The starting design was a 90-residue minibinder that sat with its third and fourth helices against a mostly helical face of the Toprim domain of recombination protein RecR from Anoxybacillus flavithermus.

Target sequence: SIICVVQDPKDVIAMEKMKEYNGLYHVLHGAISPMEGIGPEDIKIAELLRRLQDETVQEVILATNPNIEGEATAMYISRLLKPTGVKITRIAHGLP

Starting binder: MTIEELIAELERARESGDSDDAQAAFDAYEAFLREQGVDDPDDPEGEIDNPYGFVLYLVRRYAEEQGIDDPARIVDYLVGYLKLFYALDQ

Structure prediction before any mutation:
Amino acid sequence: SIICVVQDPKDVIAMEKMKEYNGLYHVLHGAISPMEGIGPEDIKIAELLRRLQDETVQEVILATNPNIEGEATAMYISRLLKPTGVKITRIAHGLP
Amino acid sequence: MTIEELIAELERARESGDSDDAQAAFDAYEAFLREQGVDDPDDPEGEIDNPYGFVLYLVRRYAEEQGIDDPARIVDYLVGYLKLFYALDQ
């Protein structure tokens, strides 16, 4: 299966409206922001790791927002998942 | 120089708020990256596969996009994200 990682439940709705993606979602409920005191433990990253261990996942799509917080979050998750060998793809949220 | 020494230098520059201290910290950061094998700090032709190079690239791009030229604010972002990836690599 494929899991698309987004920051917010509204992002799932946006992706569904485009009807270009037909896989699963994982909602982080935030993004890493050292300036605001939001670390990896404050968003649903640990839950993502458990899903990858409990499910047969072939690809993780990192669809966090295209800003400093979203890009840093995507890089963090990408490096965290590297030892698992899962395919990792980064896309910009908010397709036309 | 070690990553711990770089972090300390950036933190000192953040606390002082002095633009000369911030510039020195930026120079140290770039020197650290060169020691890591990142030879092109502008790296427009390749992906930065080093998380610390990624951090510098990302913060510089953000500062340009937002019109931020206050070295203290830029250093603050660098320290925050650098420490994030340092902790992950431990």

All structures were computed, and each effect came from comparing predicted interfaces, not from measurement.

From binder helix 3, Phe54, Leu58 and Tyr62 covered the target's Ile68, Glu71, Ala72 and Met75, while Pro51 rested on target Arg79. From helix 4, Asp76 and Tyr77 met target Met35, and Tyr81 lay against target Pro34, Ile68 and Ala72. Further along, Leu84, Phe85 and Leu88 gathered around target Tyr76, and Asp89 formed a salt bridge with target Arg79. Each round was compared with its parent, the best design up to that point.

In round 1, the L88E change was predicted to hurt binding. Binder Leu88 had leaned on target Tyr76, whereas the glutamate paired with target Arg79. The salt bridge apparently did not repay the loss of nonpolar cover on the ring, and leucine stayed.

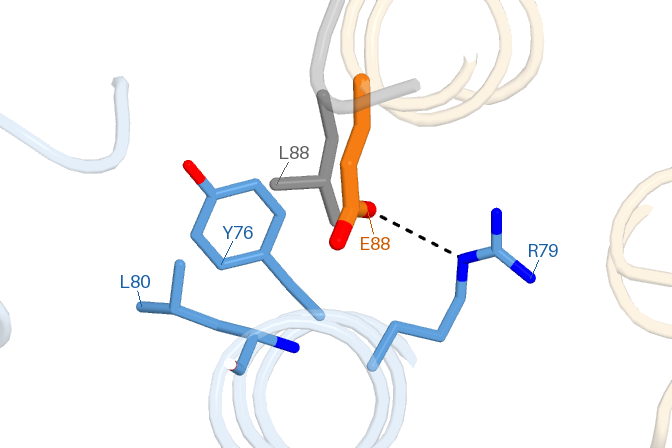
L88E beside target Tyr76, Arg79 and Leu80, with the old side chain gray, the new one orange and target residues blue. Each close-up shows one of several predicted models, with close polar atoms joined by dashes; the text counts only contacts that most of the models share.

Round 2's G80I was expected to leave the complex about as stable as before. The helix 4 glycine had only grazed target Pro34 and Met35. Isoleucine settled on Pro34, but binder Asp76 came off Met35, perhaps cancelling the gain. The substitution was not kept.

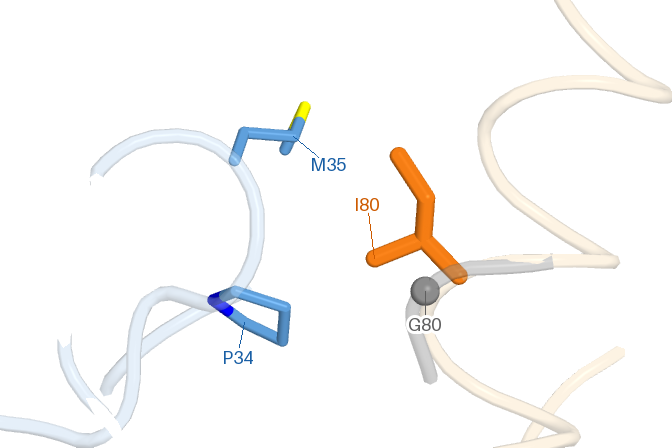
G80I with target Pro34 and Met35.

For predicted binding, I48P in round 3 was beneficial. Binder Ile48, in a loop, had made no lasting contact, while Pro48 formed a backbone hydrogen bond to target Arg79. Proline restricts the backbone and may have steadied the loop near the arginine. This design became the parent.

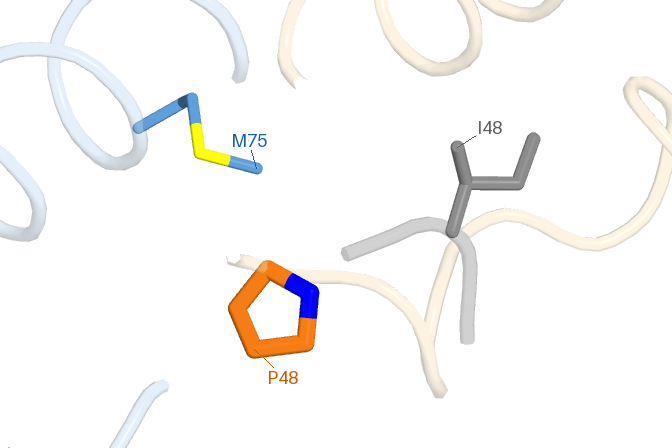
I48P near target Met75, with the old binder laid onto the new pose.

In round 4, the P51E+Y77F change hurt modelled binding and was dropped. Binder Glu51 replaced proline's packing on target Arg79 with a salt bridge, and the parent's salt bridge from binder Asp49 to target Lys82 disappeared. Phe77 held target Met35 but lost the contact that Tyr77 had by then made with target Ile68. Either substitution could have been responsible.

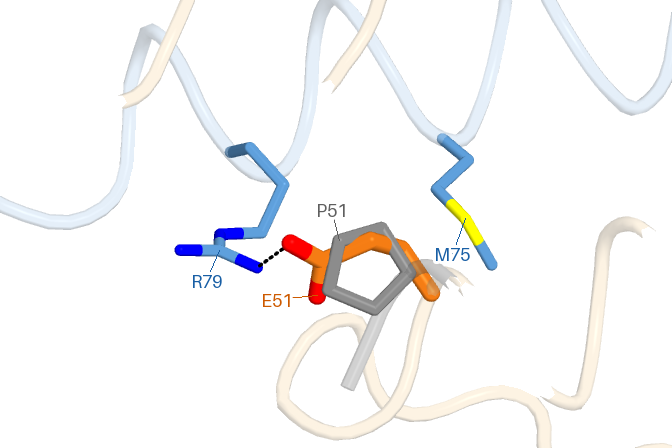
P51E with target Met75 and Arg79.

Round 5's L84A was expected to weaken the complex. Binder Leu84 had filled the space among target Ile32, Pro40 and Tyr76, and alanine scarcely reached the latter two. Binder Tyr81 and Leu88 picked up contacts, but these seemingly could not replace the missing nonpolar bulk. The parent stood.

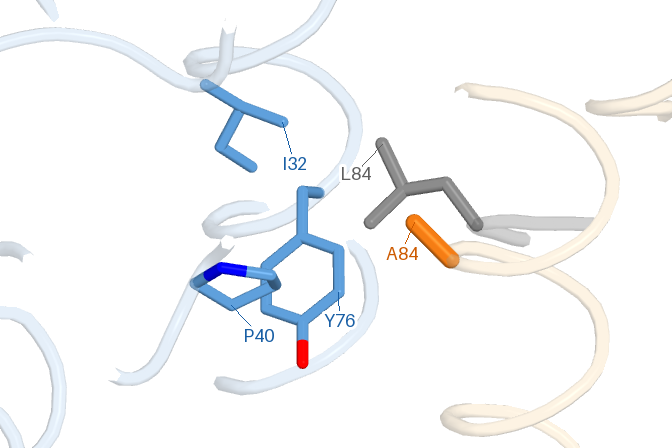
L84A among target Ile32, Pro40 and Tyr76.

For computed binding, L58S+Y77H in round 6 was harmful. Binder Leu58 had spanned target Ile68, Glu71 and Ala72, while the small, polar serine reached only Ile68. His77 kept target Met35 but not Ile68, and the Pro48 hydrogen bond went too. Thinner nonpolar cover was a plausible cause, though the two effects could not be separated, and both substitutions were discarded.

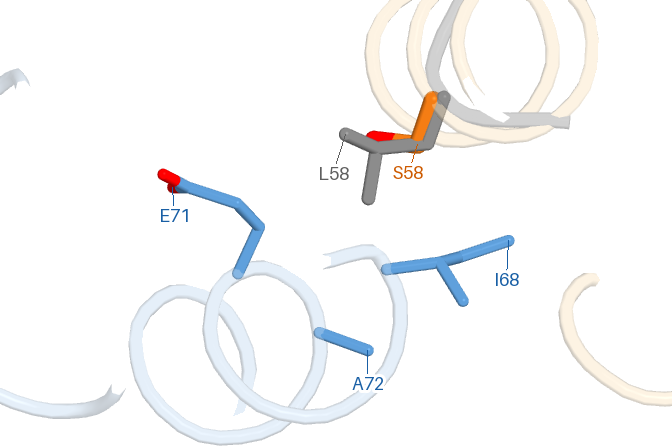
L58S with target Ile68, Glu71 and Ala72.

In round 7, the D49A+Y81F change was predicted to hurt binding severely. Alanine removed the binder loop's salt bridge to target Lys82, and Pro48 lost its bond to target Arg79. Phe81 retained tyrosine's packing on target Pro34, Ile68 and Ala72. The contacts thus pointed toward the loop, without excluding a role for the missing hydroxyl. Neither substitution went forward.

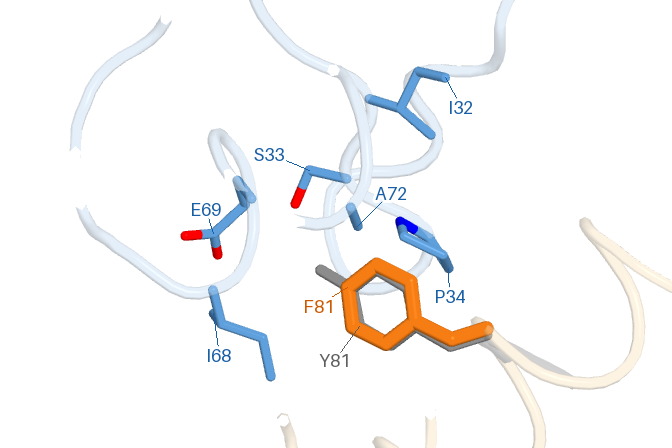
Y81F with target residues including Pro34, Ile68 and Ala72.

Round 8's R61K+Y62L was expected to weaken the complex and was set aside. In helix 3, Arg61 had brushed target Glu71 and lysine found no stable partner, while Leu62 lay on target Ile68 as tyrosine had. These small differences did not explain the result.

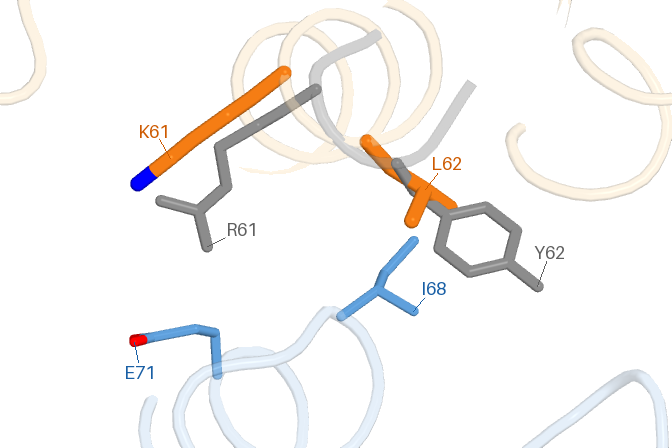
R61K+Y62L with target Ile68 and Glu71.

For modelled binding, V59K in round 9 was harmful, so valine remained. Binder Val59 had lightly touched target Ile68. Lysine made no consistent contact, and the Pro48 hydrogen bond was lost. The charge may have disturbed how helix 3 sat.

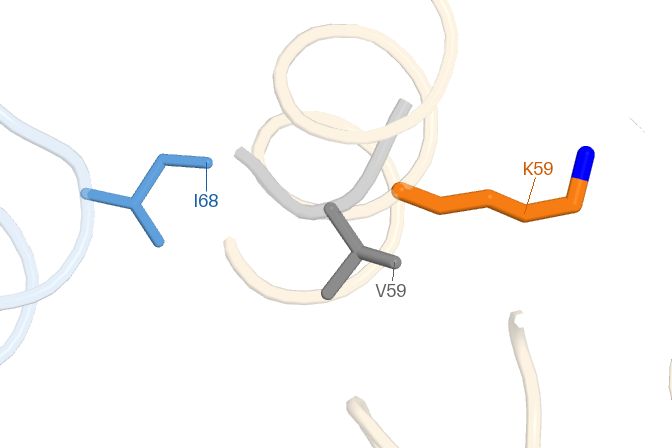
V59K near target Ile68.

In round 10, the Y77A change hurt predicted binding. Binder Tyr77 had bridged target Met35 and Ile68, whereas alanine reached only Met35. Although binder Tyr81 gained contact with Met35, this parent probably relied on the ring at 77 to span the two, and it was retained.

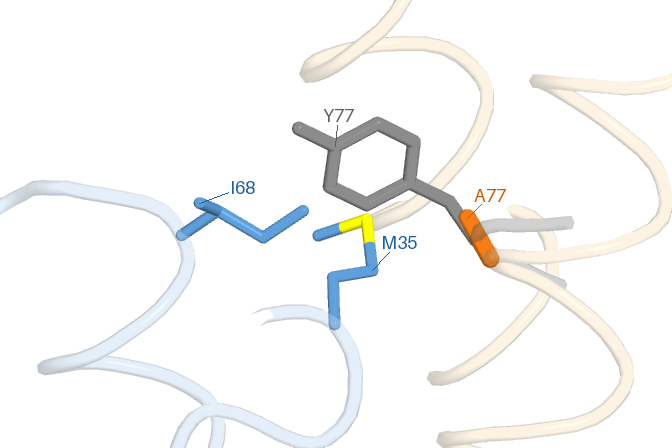
Y77A with target Met35 and Ile68.

Round 11's F85T was expected to weaken the complex greatly. Binder Phe85 had pressed against target Met75, Tyr76 and Arg79, while threonine only skimmed Met75 and Arg79. The binder loop also lost its links to target Arg79 and Lys82, suggesting that the ring seated this whole end of the interface. The parent was unchanged.

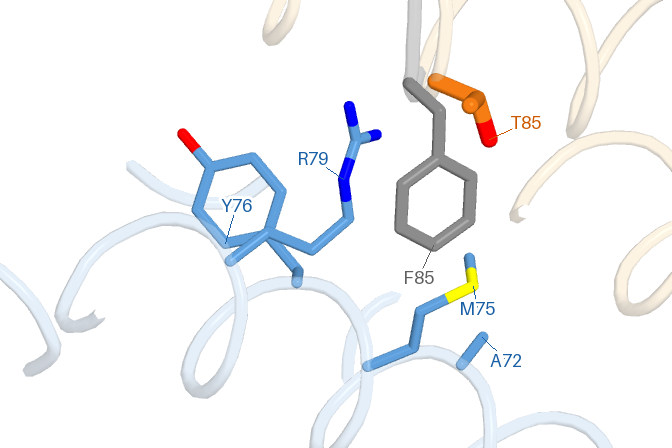
F85T with target Ala72, Met75, Tyr76 and Arg79.

For predicted binding, Y62W+L84V in round 12 was beneficial, and both entered the parent. Binder Trp62 stayed on target Ile68, and Val84, unlike the earlier alanine, preserved leucine's contacts with target Ile32, Pro40 and Tyr76. The gain came despite loss of the Pro48 hydrogen bond. The broader indole may have covered Ile68 better, but neither substitution was tested alone.

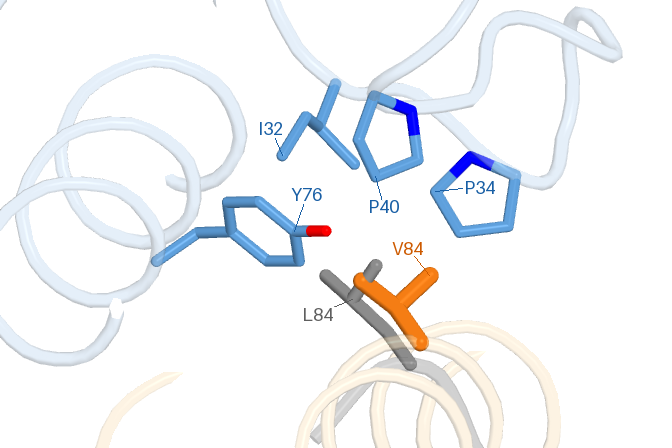
L84V among target Ile32, Pro34, Pro40 and Tyr76.

In round 13, the F85I change hurt computed binding and was rejected. In this parent, Phe85 lay on target Met75 and Tyr76, and isoleucine held only Met75. Taken with threonine, this suggested that the position needed the reach and flat face of a ring as well as hydrophobicity.

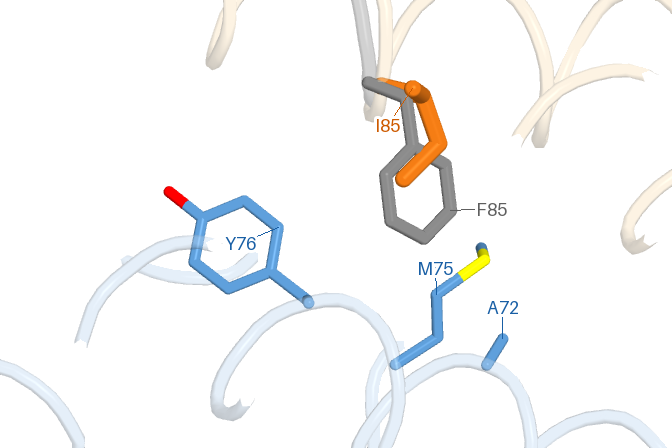
F85I with target Ala72, Met75 and Tyr76.

Round 14's E4N was expected to leave the strength of the complex essentially unchanged. Neither glutamate nor asparagine at this helix 1 position engaged the target, and the substitution was not adopted.

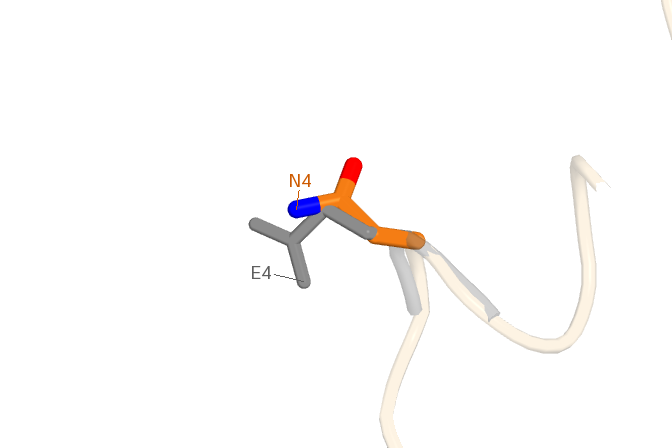
E4N, with no target residue close enough to be drawn.

For modelled binding, D39T+Y77A in round 15 was beneficial, and the pair was carried forward. Binder loop position 39 had no regular target contact before or after. Ala77 again kept target Met35 and gave up Ile68, but now binder Trp62 reached both. Phe85 added target Ala72, while binder Asp76 and Leu88 left target Met35 and Arg79, respectively. Tryptophan may have taken over tyrosine's bridging role, which would explain the contrast with round 10, though a contribution from Thr39 could not be excluded.

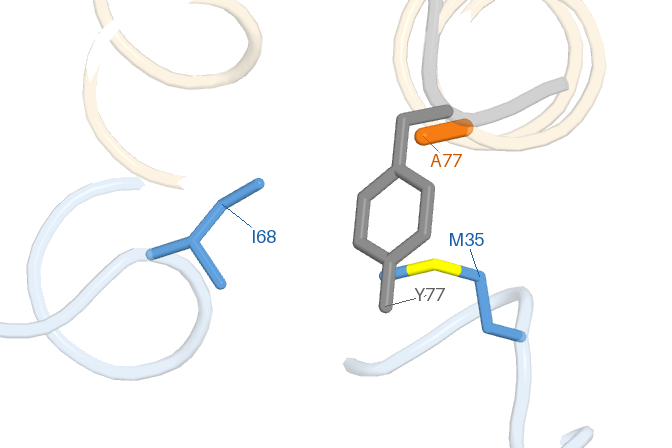
Y77A beside target Met35 and Ile68.

In round 16, the E47Y+F54L change was about neutral for predicted binding and was not kept. The binder loop's Glu47 had grazed target Met75, and tyrosine found no lasting contact. Leu54 retained phenylalanine's hold on target Met75 but not Glu71. New packing of binder Leu58 and Val59 on target Ile68, and of Leu88 on target Arg79, may have compensated.

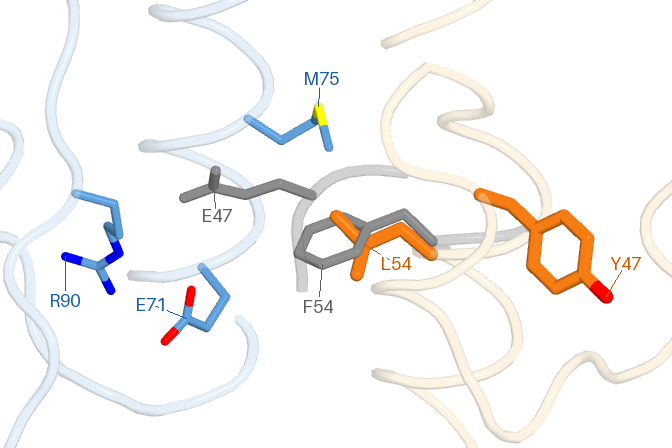
E47Y+F54L with target Glu71, Met75 and Arg90.

Round 17's F54Y+Y81Q was expected to weaken the complex sharply. Binder Tyr81 had hydrogen-bonded to the backbone of target Ile32 while lying against Pro34, Ile68 and Ala72, and glutamine kept only Pro34. Tyr54 lost target Glu71, and Ala77 left target Met35. Removing the ring at 81 seemed the larger injury, although it was not isolated. The parent stood.

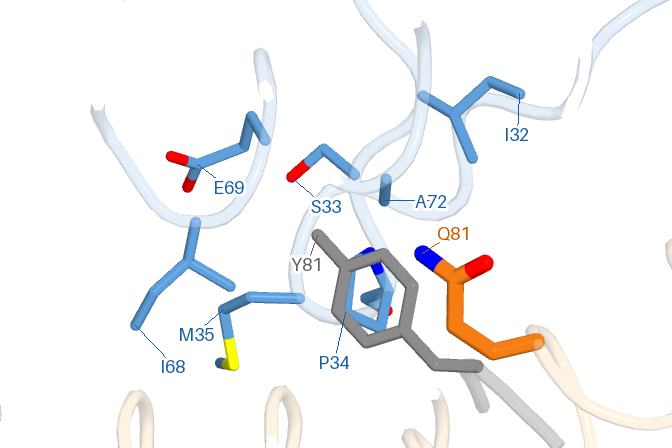
Y81Q with target residues including Ile32, Pro34, Ile68 and Ala72.

For computed binding, D76Y+Y81W in round 18 was very harmful, and both were dropped. Binder Tyr76 rested on target Met35, which aspartate had hardly reached. Trp81 added packing on target Ile32 and Glu69 but lost the backbone hydrogen bond, and binder Val84 came off target Pro40. The extra bulk of either ring may have spoiled the fit despite the added contacts.

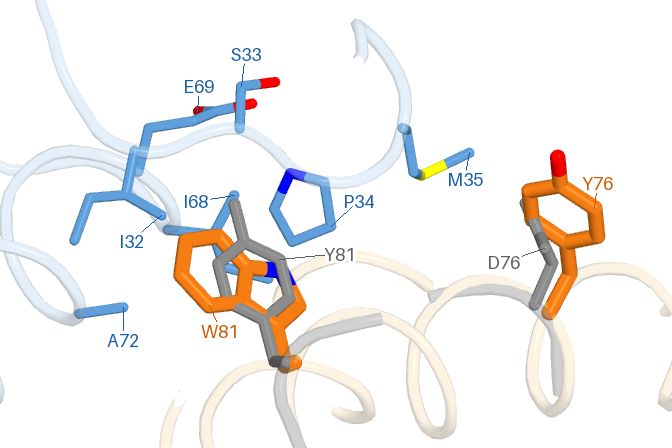
D76Y+Y81W with target residues including Ile32, Pro34, Met35 and Glu69.

The best design overall came from round 15 and carried D39T+I48P+Y62W+Y77A+L84V. It was predicted to bind far better than the start, with a confidently modelled interface.

Final binder: MTIEELIAELERARESGDSDDAQAAFDAYEAFLREQGVTDPDDPEGEPDNPYGFVLYLVRRWAEEQGIDDPARIVDALVGYLKVFYALDQ

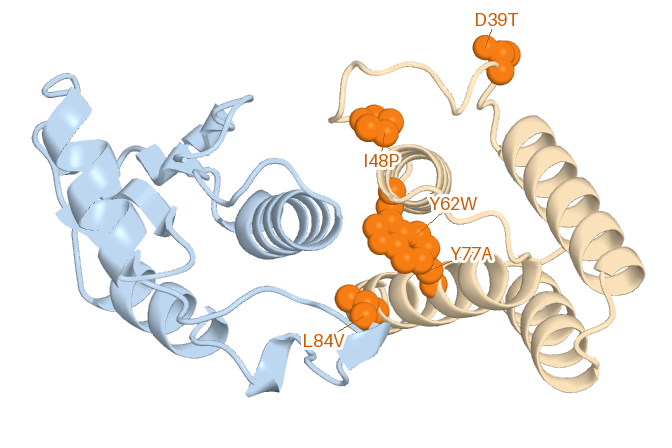
The final complex, with the target pale blue, the binder pale orange and side chains that differ from the start as orange spheres.

The predictions favored a nonpolar interface built around two binder aromatics: tyrosine at 81, fitted among target Pro34, Ile68 and Ala72 and bonded to the Ile32 backbone, and phenylalanine at 85, against target Ala72, Met75, Tyr76 and Arg79. Around them they favored leucine at 58 and 88, valine or leucine at 84, and a large side chain spanning target Met35 and Ile68. Trp62 supplied that span in the end, and alanine at 77 was favored only in a design that had it. Binder position 54 covered target Met75 with phenylalanine or, in one paired change, leucine. At the rim, the preferred design kept prolines at 48 and 51 and held target Arg79 through the Asp49 backbone and an Asp89 salt bridge.

The predictions disfavored shrinking binder position 84 to alanine, removing the ring at 85, placing lysine at 59, and trading packing for another salt bridge to target Arg79. Every design that replaced Tyr81 fared far worse, although each also carried a second substitution.